Interviewer: The target is a CHY-type domain-containing protein from a Gemmatimonadota bacterium. Its sequence is: MNGEPVFGVGVDAQTRCSHWRGRHDTIALRMKCCERWMACFECHRECTDHPAEVWSIYERDQRAVLCGSCGETLTISEYFNTLSCLHCGTRFNPGCADHYHLYFEIE

The starting design, an 83-residue minibinder, is: GLSARERVNQRGVRLAAVAFRMFGEDSDEVVQLLIDIIKAKTDADKLRYLRRAVREIRRLNGGRISAEGQRLINRMIAIARAQ

Co-folded model of the target and the binder:
Amino acid sequence: MNGEPVFGVGVDAQTRCSHWRGRHDTIALRMKCCERWMACFECHRECTDHPAEVWSIYERDQRAVLCGSCGETLTISEYFNTLSCLHCGTRFNPGCADHYHLYFEIE
Amino acid sequence: GLSARERVNQRGVRLAAVAFRMFGEDSDEVVQLLIDIIKAKTDADKLRYLRRAVREIRRLNGGRISAEGQRLINRMIAIARAQ
Repeated sequence: MNGEPVFGVGVDAQTRCSHWRGRHDTIALRMKCCERWMACFECHRECTDHPAEVWSIYERDQRAVLCGSCGETLTISEYFNTLSCLHCGTRFNPGCADHYHLYFEIE
Repeated sequence: GLSARERVNQRGVRLAAVAFRMFGEDSDEVVQLLIDIIKAKTDADKLRYLRRAVREIRRLNGGRISAEGQRLINRMIAIARAQ
């Protein structure tokens, strides 16, 4: 995807994984701890041997969200403020907001 | 701090998560209407989208508005008024 591998279990061309296979489950996240693109948090747990680290509130300008539909990235701040990709318009799974704390510091 | 636009957008993202918890994948139209409300340029358009959202929420709940459905609607109204 856009020259960067996306890691995970059962990852498809739009970065869905075995854990999240819904129509809108089309994002991947760049993990702070290892800077790998992972299809989801559980994929990180299954594919690596280290604990996940969260991006701090001071790091929300990092391009840590990948749109699996078009291959473009968003900053964490942009992702927090949209329900769709800013580049291609595809809708993201809105339920992901319940899992932000696994990837990002929330204050 | 967050701008006024950012606060509205983030409230919208969190409310869309609520709609998804309530209706699962059947929430797509409600979520799209919430997006449409946030983007609307006129009060007439906001009201039109809001009426459609109420209709869809009622449809998803067997023709009724549950207590949870009413709370979702009230929060959509609050978002519409915040801009």

Where does it sit?

Designer: Its first two helices lie against a patch of target helices and loops that includes F80 to L83 and R91 to D98. Every structure and outcome here reflects a computed view of the interface, not a laboratory measurement. Each trial is compared with the best design so far, which I call the reference.

Interviewer: Binder V13, in helix 1, rests against target T82 and L83. What happens to affinity with V13W?

Designer: Predicted affinity falls sharply, and no reliable binding pose emerges. Tryptophan is probably too large for the space valine occupies.

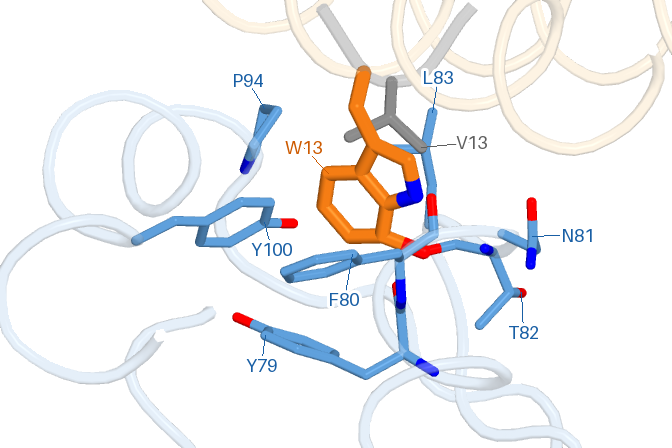
V13W near target T82, L83 and Y100, with the old side chain gray, the new one orange and target residues blue. Here and below, any dashes link polar atoms that lie close in one sampled model; the discussion ignores those that don't recur across predictions.

Interviewer: Suppose the mutation is D26S, at a helix 2 position with no lasting target contact. What happens to binding?

Designer: Predicted binding stays about the same, so the reference stands. Serine also makes no lasting contact, though binder V13 picks up target N81. The charge here seems dispensable.

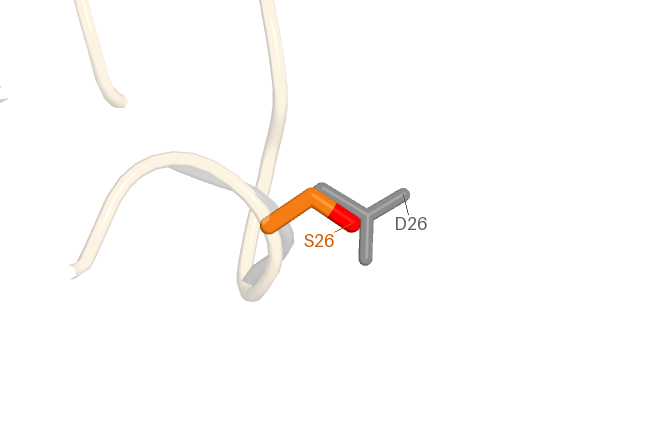
D26S, with no target residue close enough to draw.

Interviewer: Binder A17, in helix 1, grazes target P94, G95, A97 and D98. Does A17M impair binding?

Designer: Yes, modelled binding is badly impaired, and the binder's placement becomes uncertain. There is likely too little room for a long side chain so close to the target.

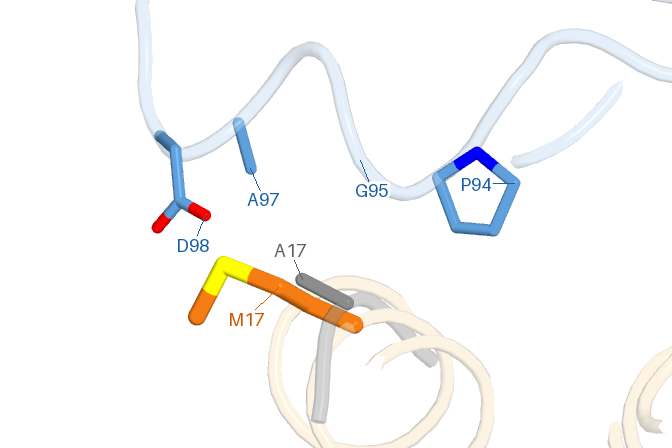
A17M beside target P94, G95, A97 and D98.

Interviewer: Binder F20, also in helix 1, lies on target P94 and G95. What does F20W do to affinity?

Designer: Predicted affinity rises, and F20W joins the reference. Tryptophan keeps both contacts and reaches target N93. Its broader ring probably covers more of this stretch, where proline and glycine offer a good surface for an aromatic face.

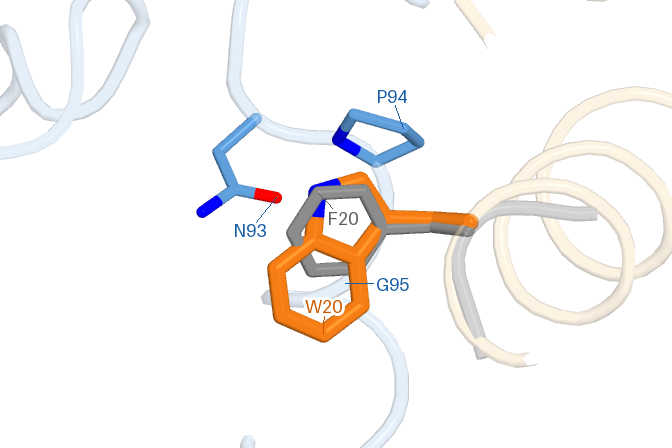
F20W beside target N93, P94 and G95.

Interviewer: Take G12S, where the helix 1 glycine just brushes target L83. What happens to binding?

Designer: Predicted binding decreases. Serine brushes that leucine just as lightly, so the contacts don't explain the loss.

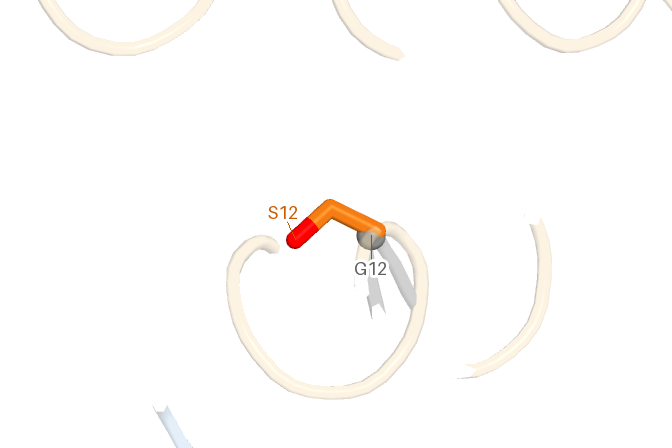
G12S, with no target residue drawn.

Interviewer: Binder D28, in helix 2, forms salt bridges with target R23 and R91, hydrogen-bonds to and leans on H24, and has a backbone hydrogen bond with R91. Does D28W impair binding?

Designer: Yes, severely, in the prediction. Tryptophan lies against target H24, R91 and P94, but the polar bonds vanish, and binder V31 loses target R91. Bulk apparently cannot replace a negative charge beside these arginines.

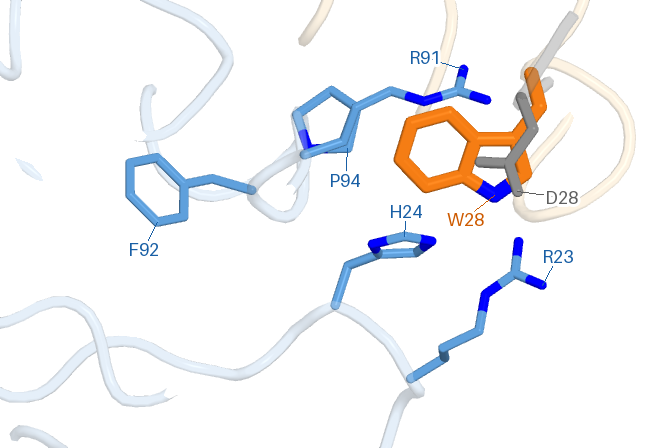
D28W among target R23, H24, R91 and P94.

Interviewer: Binder E25, in helix 2, only skims target G22 and R23. What happens to affinity with E25H?

Designer: Computed affinity falls steeply, with no dependable pose. Losing an acid near target R23 may matter, though such light contacts hardly account for so large an effect.

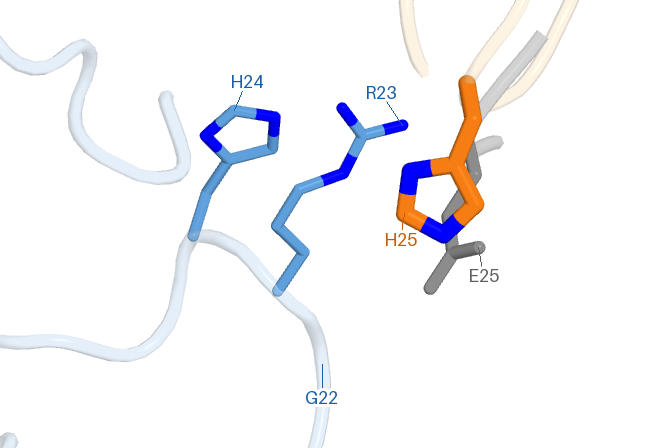
E25H near target G22, R23 and H24.

Interviewer: Say V13P replaces the valine that sits on target T82 and L83. What happens to binding?

Designer: Predicted binding decreases greatly, and the complex is no longer well defined. Proline lacks the backbone hydrogen a helix needs, so it probably distorts helix 1 where it meets the target.

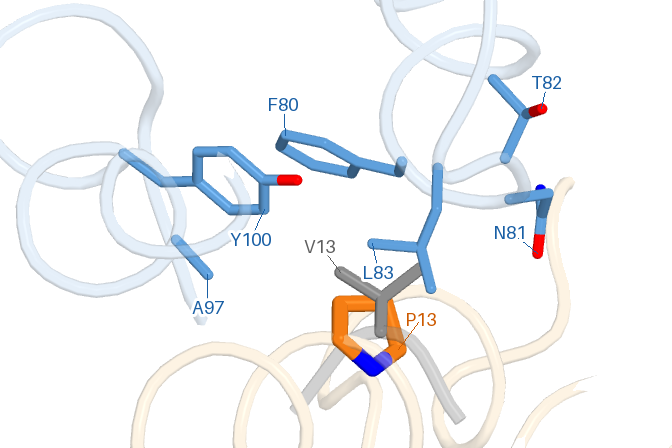
V13P near target N81, T82 and L83.

Interviewer: Binder A16, a turn further along, nestles against target L83 and P94. Does A16P impair binding?

Designer: Yes, expected binding is heavily impaired, with no convincing placement. Alanine favors a helix, and proline likely disrupts this one.

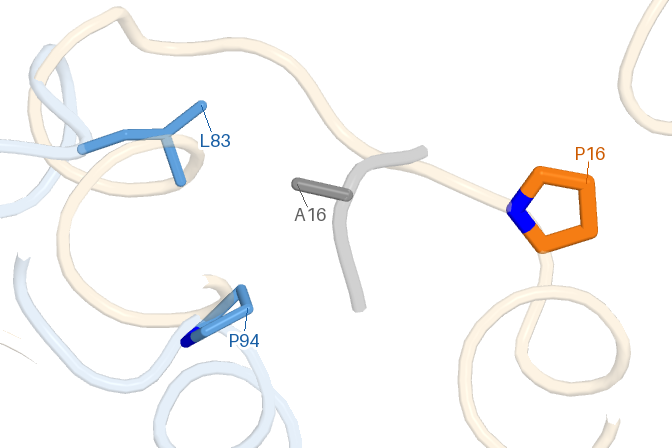
A16P laid onto the earlier design's pose, beside target L83 and P94.

Interviewer: Binder I35, in helix 2, presses on target L83. How does affinity respond to I35L?

Designer: Predicted affinity falls. Leucine still meets target L83, but binder D28 stops leaning on target H24. The different branching may shift how helix 2 sits.

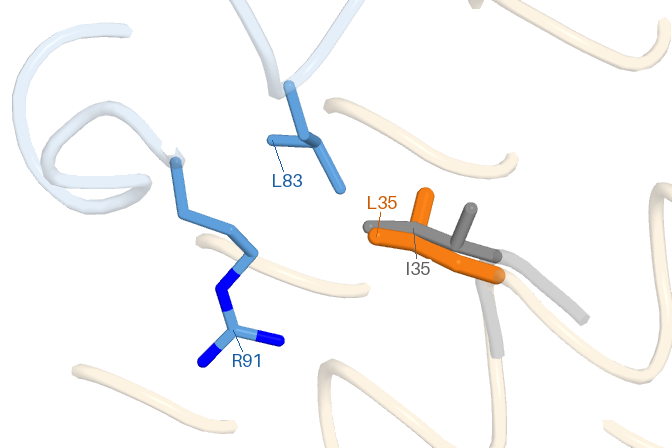
I35L beside target L83 and R91.

Interviewer: Consider V13E, again at the valine against target T82 and L83. What happens to binding?

Designer: Modelled binding drops a long way, leaving no trustworthy pose. Burying a charge against the target's leucine is probably costly.

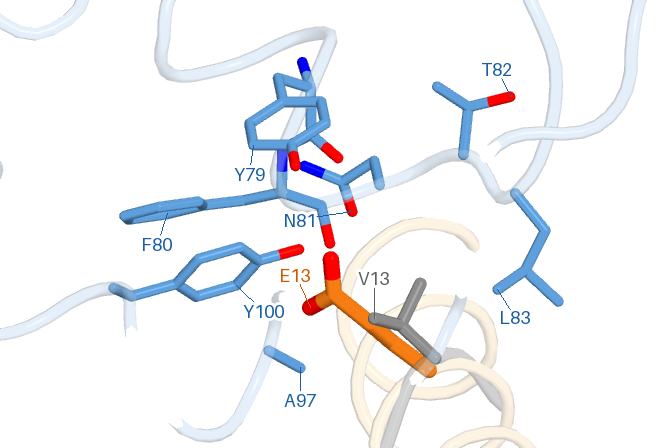
V13E laid onto the earlier design's pose, near target F80, T82 and L83.

Interviewer: Binder E6, early in helix 1, lies against target N81. Does E6K impair binding?

Designer: Yes, predicted binding is impaired. Lysine hardly reaches target N81, and binder D28 loses its packing with target H24 and its backbone hydrogen bond with R91. Reversing the charge may nudge the whole binder.

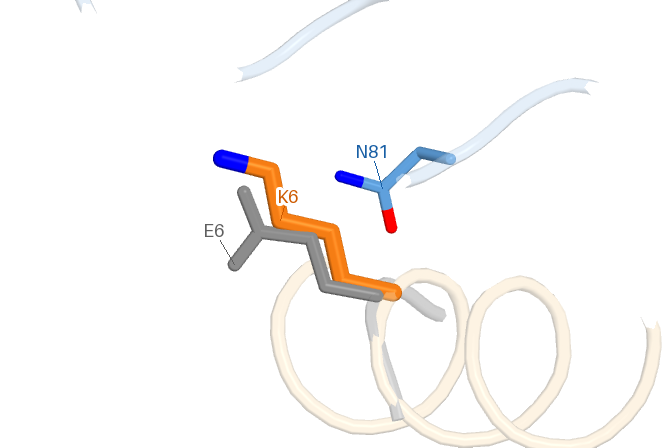
E6K beside target N81.

Interviewer: What happens to affinity when V13F replaces the valine contacting target T82 and L83?

Designer: Predicted affinity falls sharply, and the binder cannot be placed with confidence. With tryptophan, proline and glutamate also faring badly, this position seems to need a compact, nonpolar residue that keeps the helix intact.

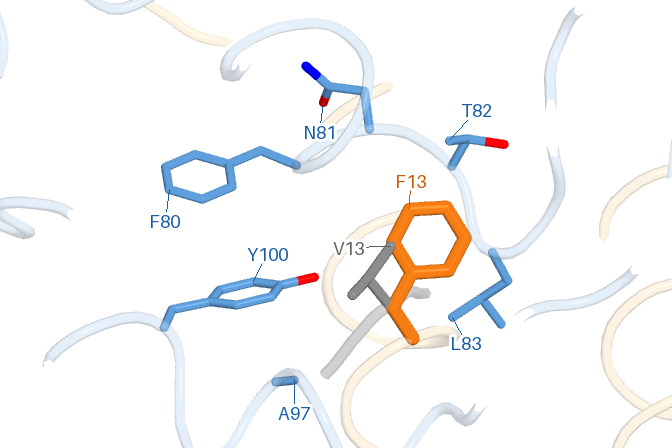
V13F near target T82, L83 and Y100.

Interviewer: Suppose A80L goes into helix 4, where the alanine has no stable target contact. What happens to binding?

Designer: Predicted binding increases greatly, so the reference now carries F20W+A80L. Leucine makes no stable target contact either, yet the interface shifts. Binder A17 gains a backbone-to-backbone hydrogen bond with target P94 and settles on G95, while binder V31 reaches target P94. Binder D28 gives up its contacts with target R23 and H24. The effect looks indirect, perhaps through changed packing among the binder's own helices.

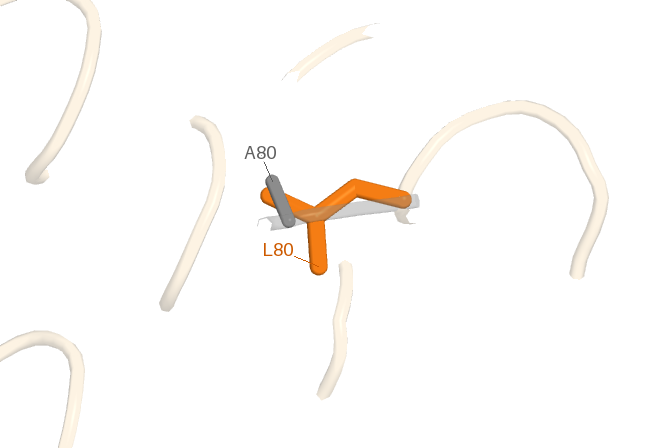
A80L, with the old binder laid onto the new pose and no target residue close enough to draw.

Interviewer: Binder R21, in helix 1, forms a salt bridge with target D98. Does R21K impair binding?

Designer: Yes, computed binding is strongly impaired. Lysine keeps the charge but only grazes target D98, and binder A17 loses its hydrogen bond with target P94. Arginine's reach and forked tip are probably what hold the bridge.

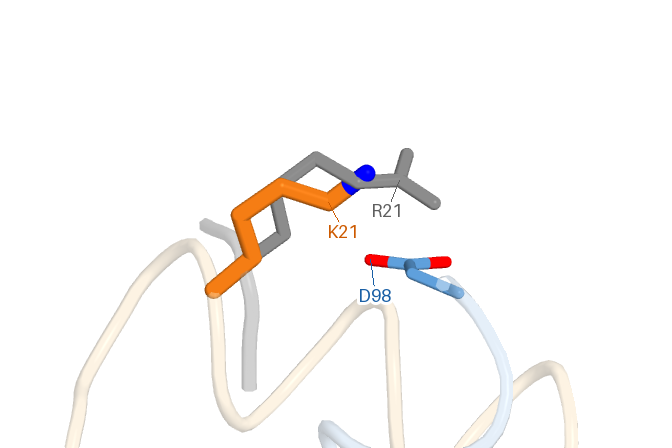
R21K beside target D98.

Interviewer: Binder Q32, in helix 2, lightly touches target R91 in the reference. What happens to affinity with Q32R?

Designer: Predicted affinity holds roughly steady, and the mutation isn't kept. Arginine touches target R91 just as lightly, and may avoid repulsion by turning toward solvent.

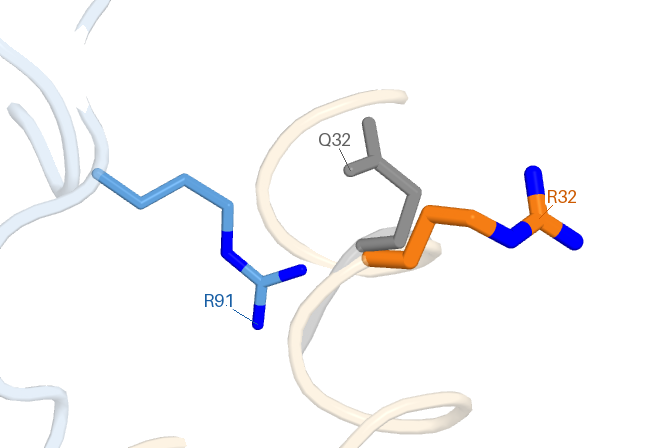
Q32R beside target R91.

Interviewer: Take K41P, at a binder loop position with no persistent target contact. What happens to binding?

Designer: Expected binding decreases drastically, with no credible pose. Target contacts don't explain it; proline may restrict a loop that positions the helices.

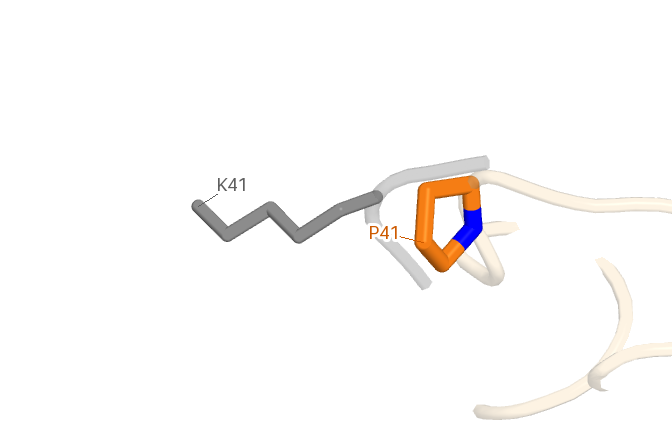
K41P, with no target residue near enough to show.

Interviewer: Binder W20 now covers target P94 and G95. Does W20L impair binding?

Designer: Yes, predicted binding is far weaker. Leucine keeps only target P94. Binder A16 gains contact with that proline, but binder A17 loses both its hydrogen bond and its hold on target G95. Taking phenylalanine and tryptophan into account, a broad aromatic surface seems to be what counts.

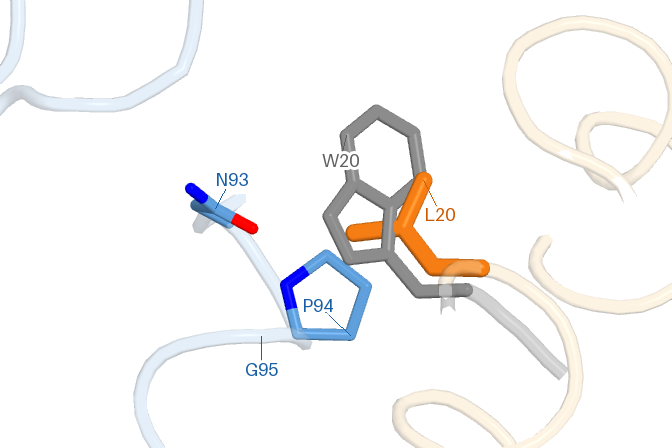
W20L beside target N93, P94 and G95.

Interviewer: Binder L34, in helix 2, makes glancing contact with target L83. What does L34R do to affinity?

Designer: Modelled affinity falls steeply, and the pose becomes unreliable. Arginine probably brings a charge into nonpolar packing, within the binder or at the interface.

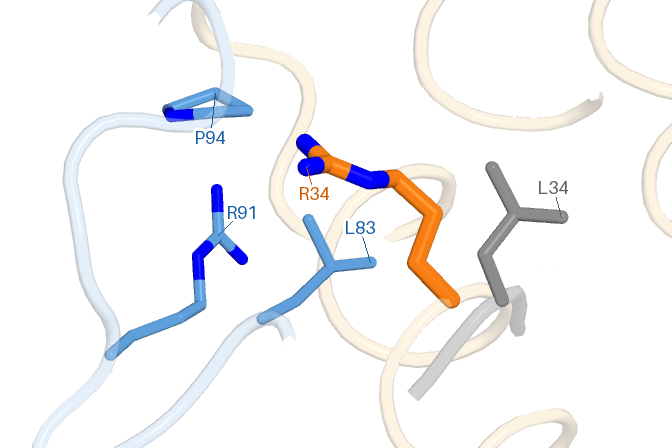
L34R laid onto the earlier design's pose, near target L83, R91 and P94.

Interviewer: Which design comes out best overall?

Designer: The one with F20W+A80L, predicted to bind far better than the start, and with a confidently modelled interface. Its sequence is: GLSARERVNQRGVRLAAVAWRMFGEDSDEVVQLLIDIIKAKTDADKLRYLRRAVREIRRLNGGRISAEGQRLINRMIAILRAQ

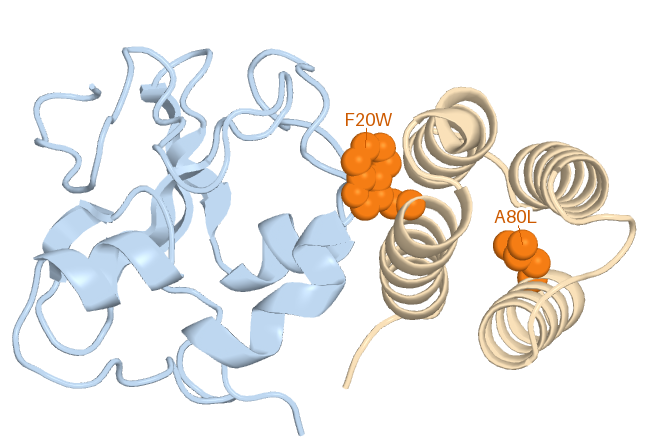
The whole final complex, with the target pale blue, the binder pale orange and the F20W and A80L side chains as orange spheres.

Interviewer: So what does this target want from a binder?

Designer: The predictions favor a snug nonpolar center, with binder V13, A16, I35 and I38 around target L83. They favor a small residue at binder position 17, whose backbone bonds to target P94, and a broad aromatic at 20 over target P94 and G95, while binder V31 meets target R91 and P94.

Around that center, they favor arginine at binder position 21 facing target D98 and aspartate at 28 facing target R91, with polar binder E6, N9 and Q10 along target F80 and N81. Away from the interface, they prefer leucine to alanine at binder position 80.

In the binder, they argue against extra bulk at 13 or 17, charge at 13 or 34, and proline at 13, 16 or 41. They also favor keeping E6, G12 and E25, and caution with conservative swaps, since both R21K and I35L cost predicted affinity.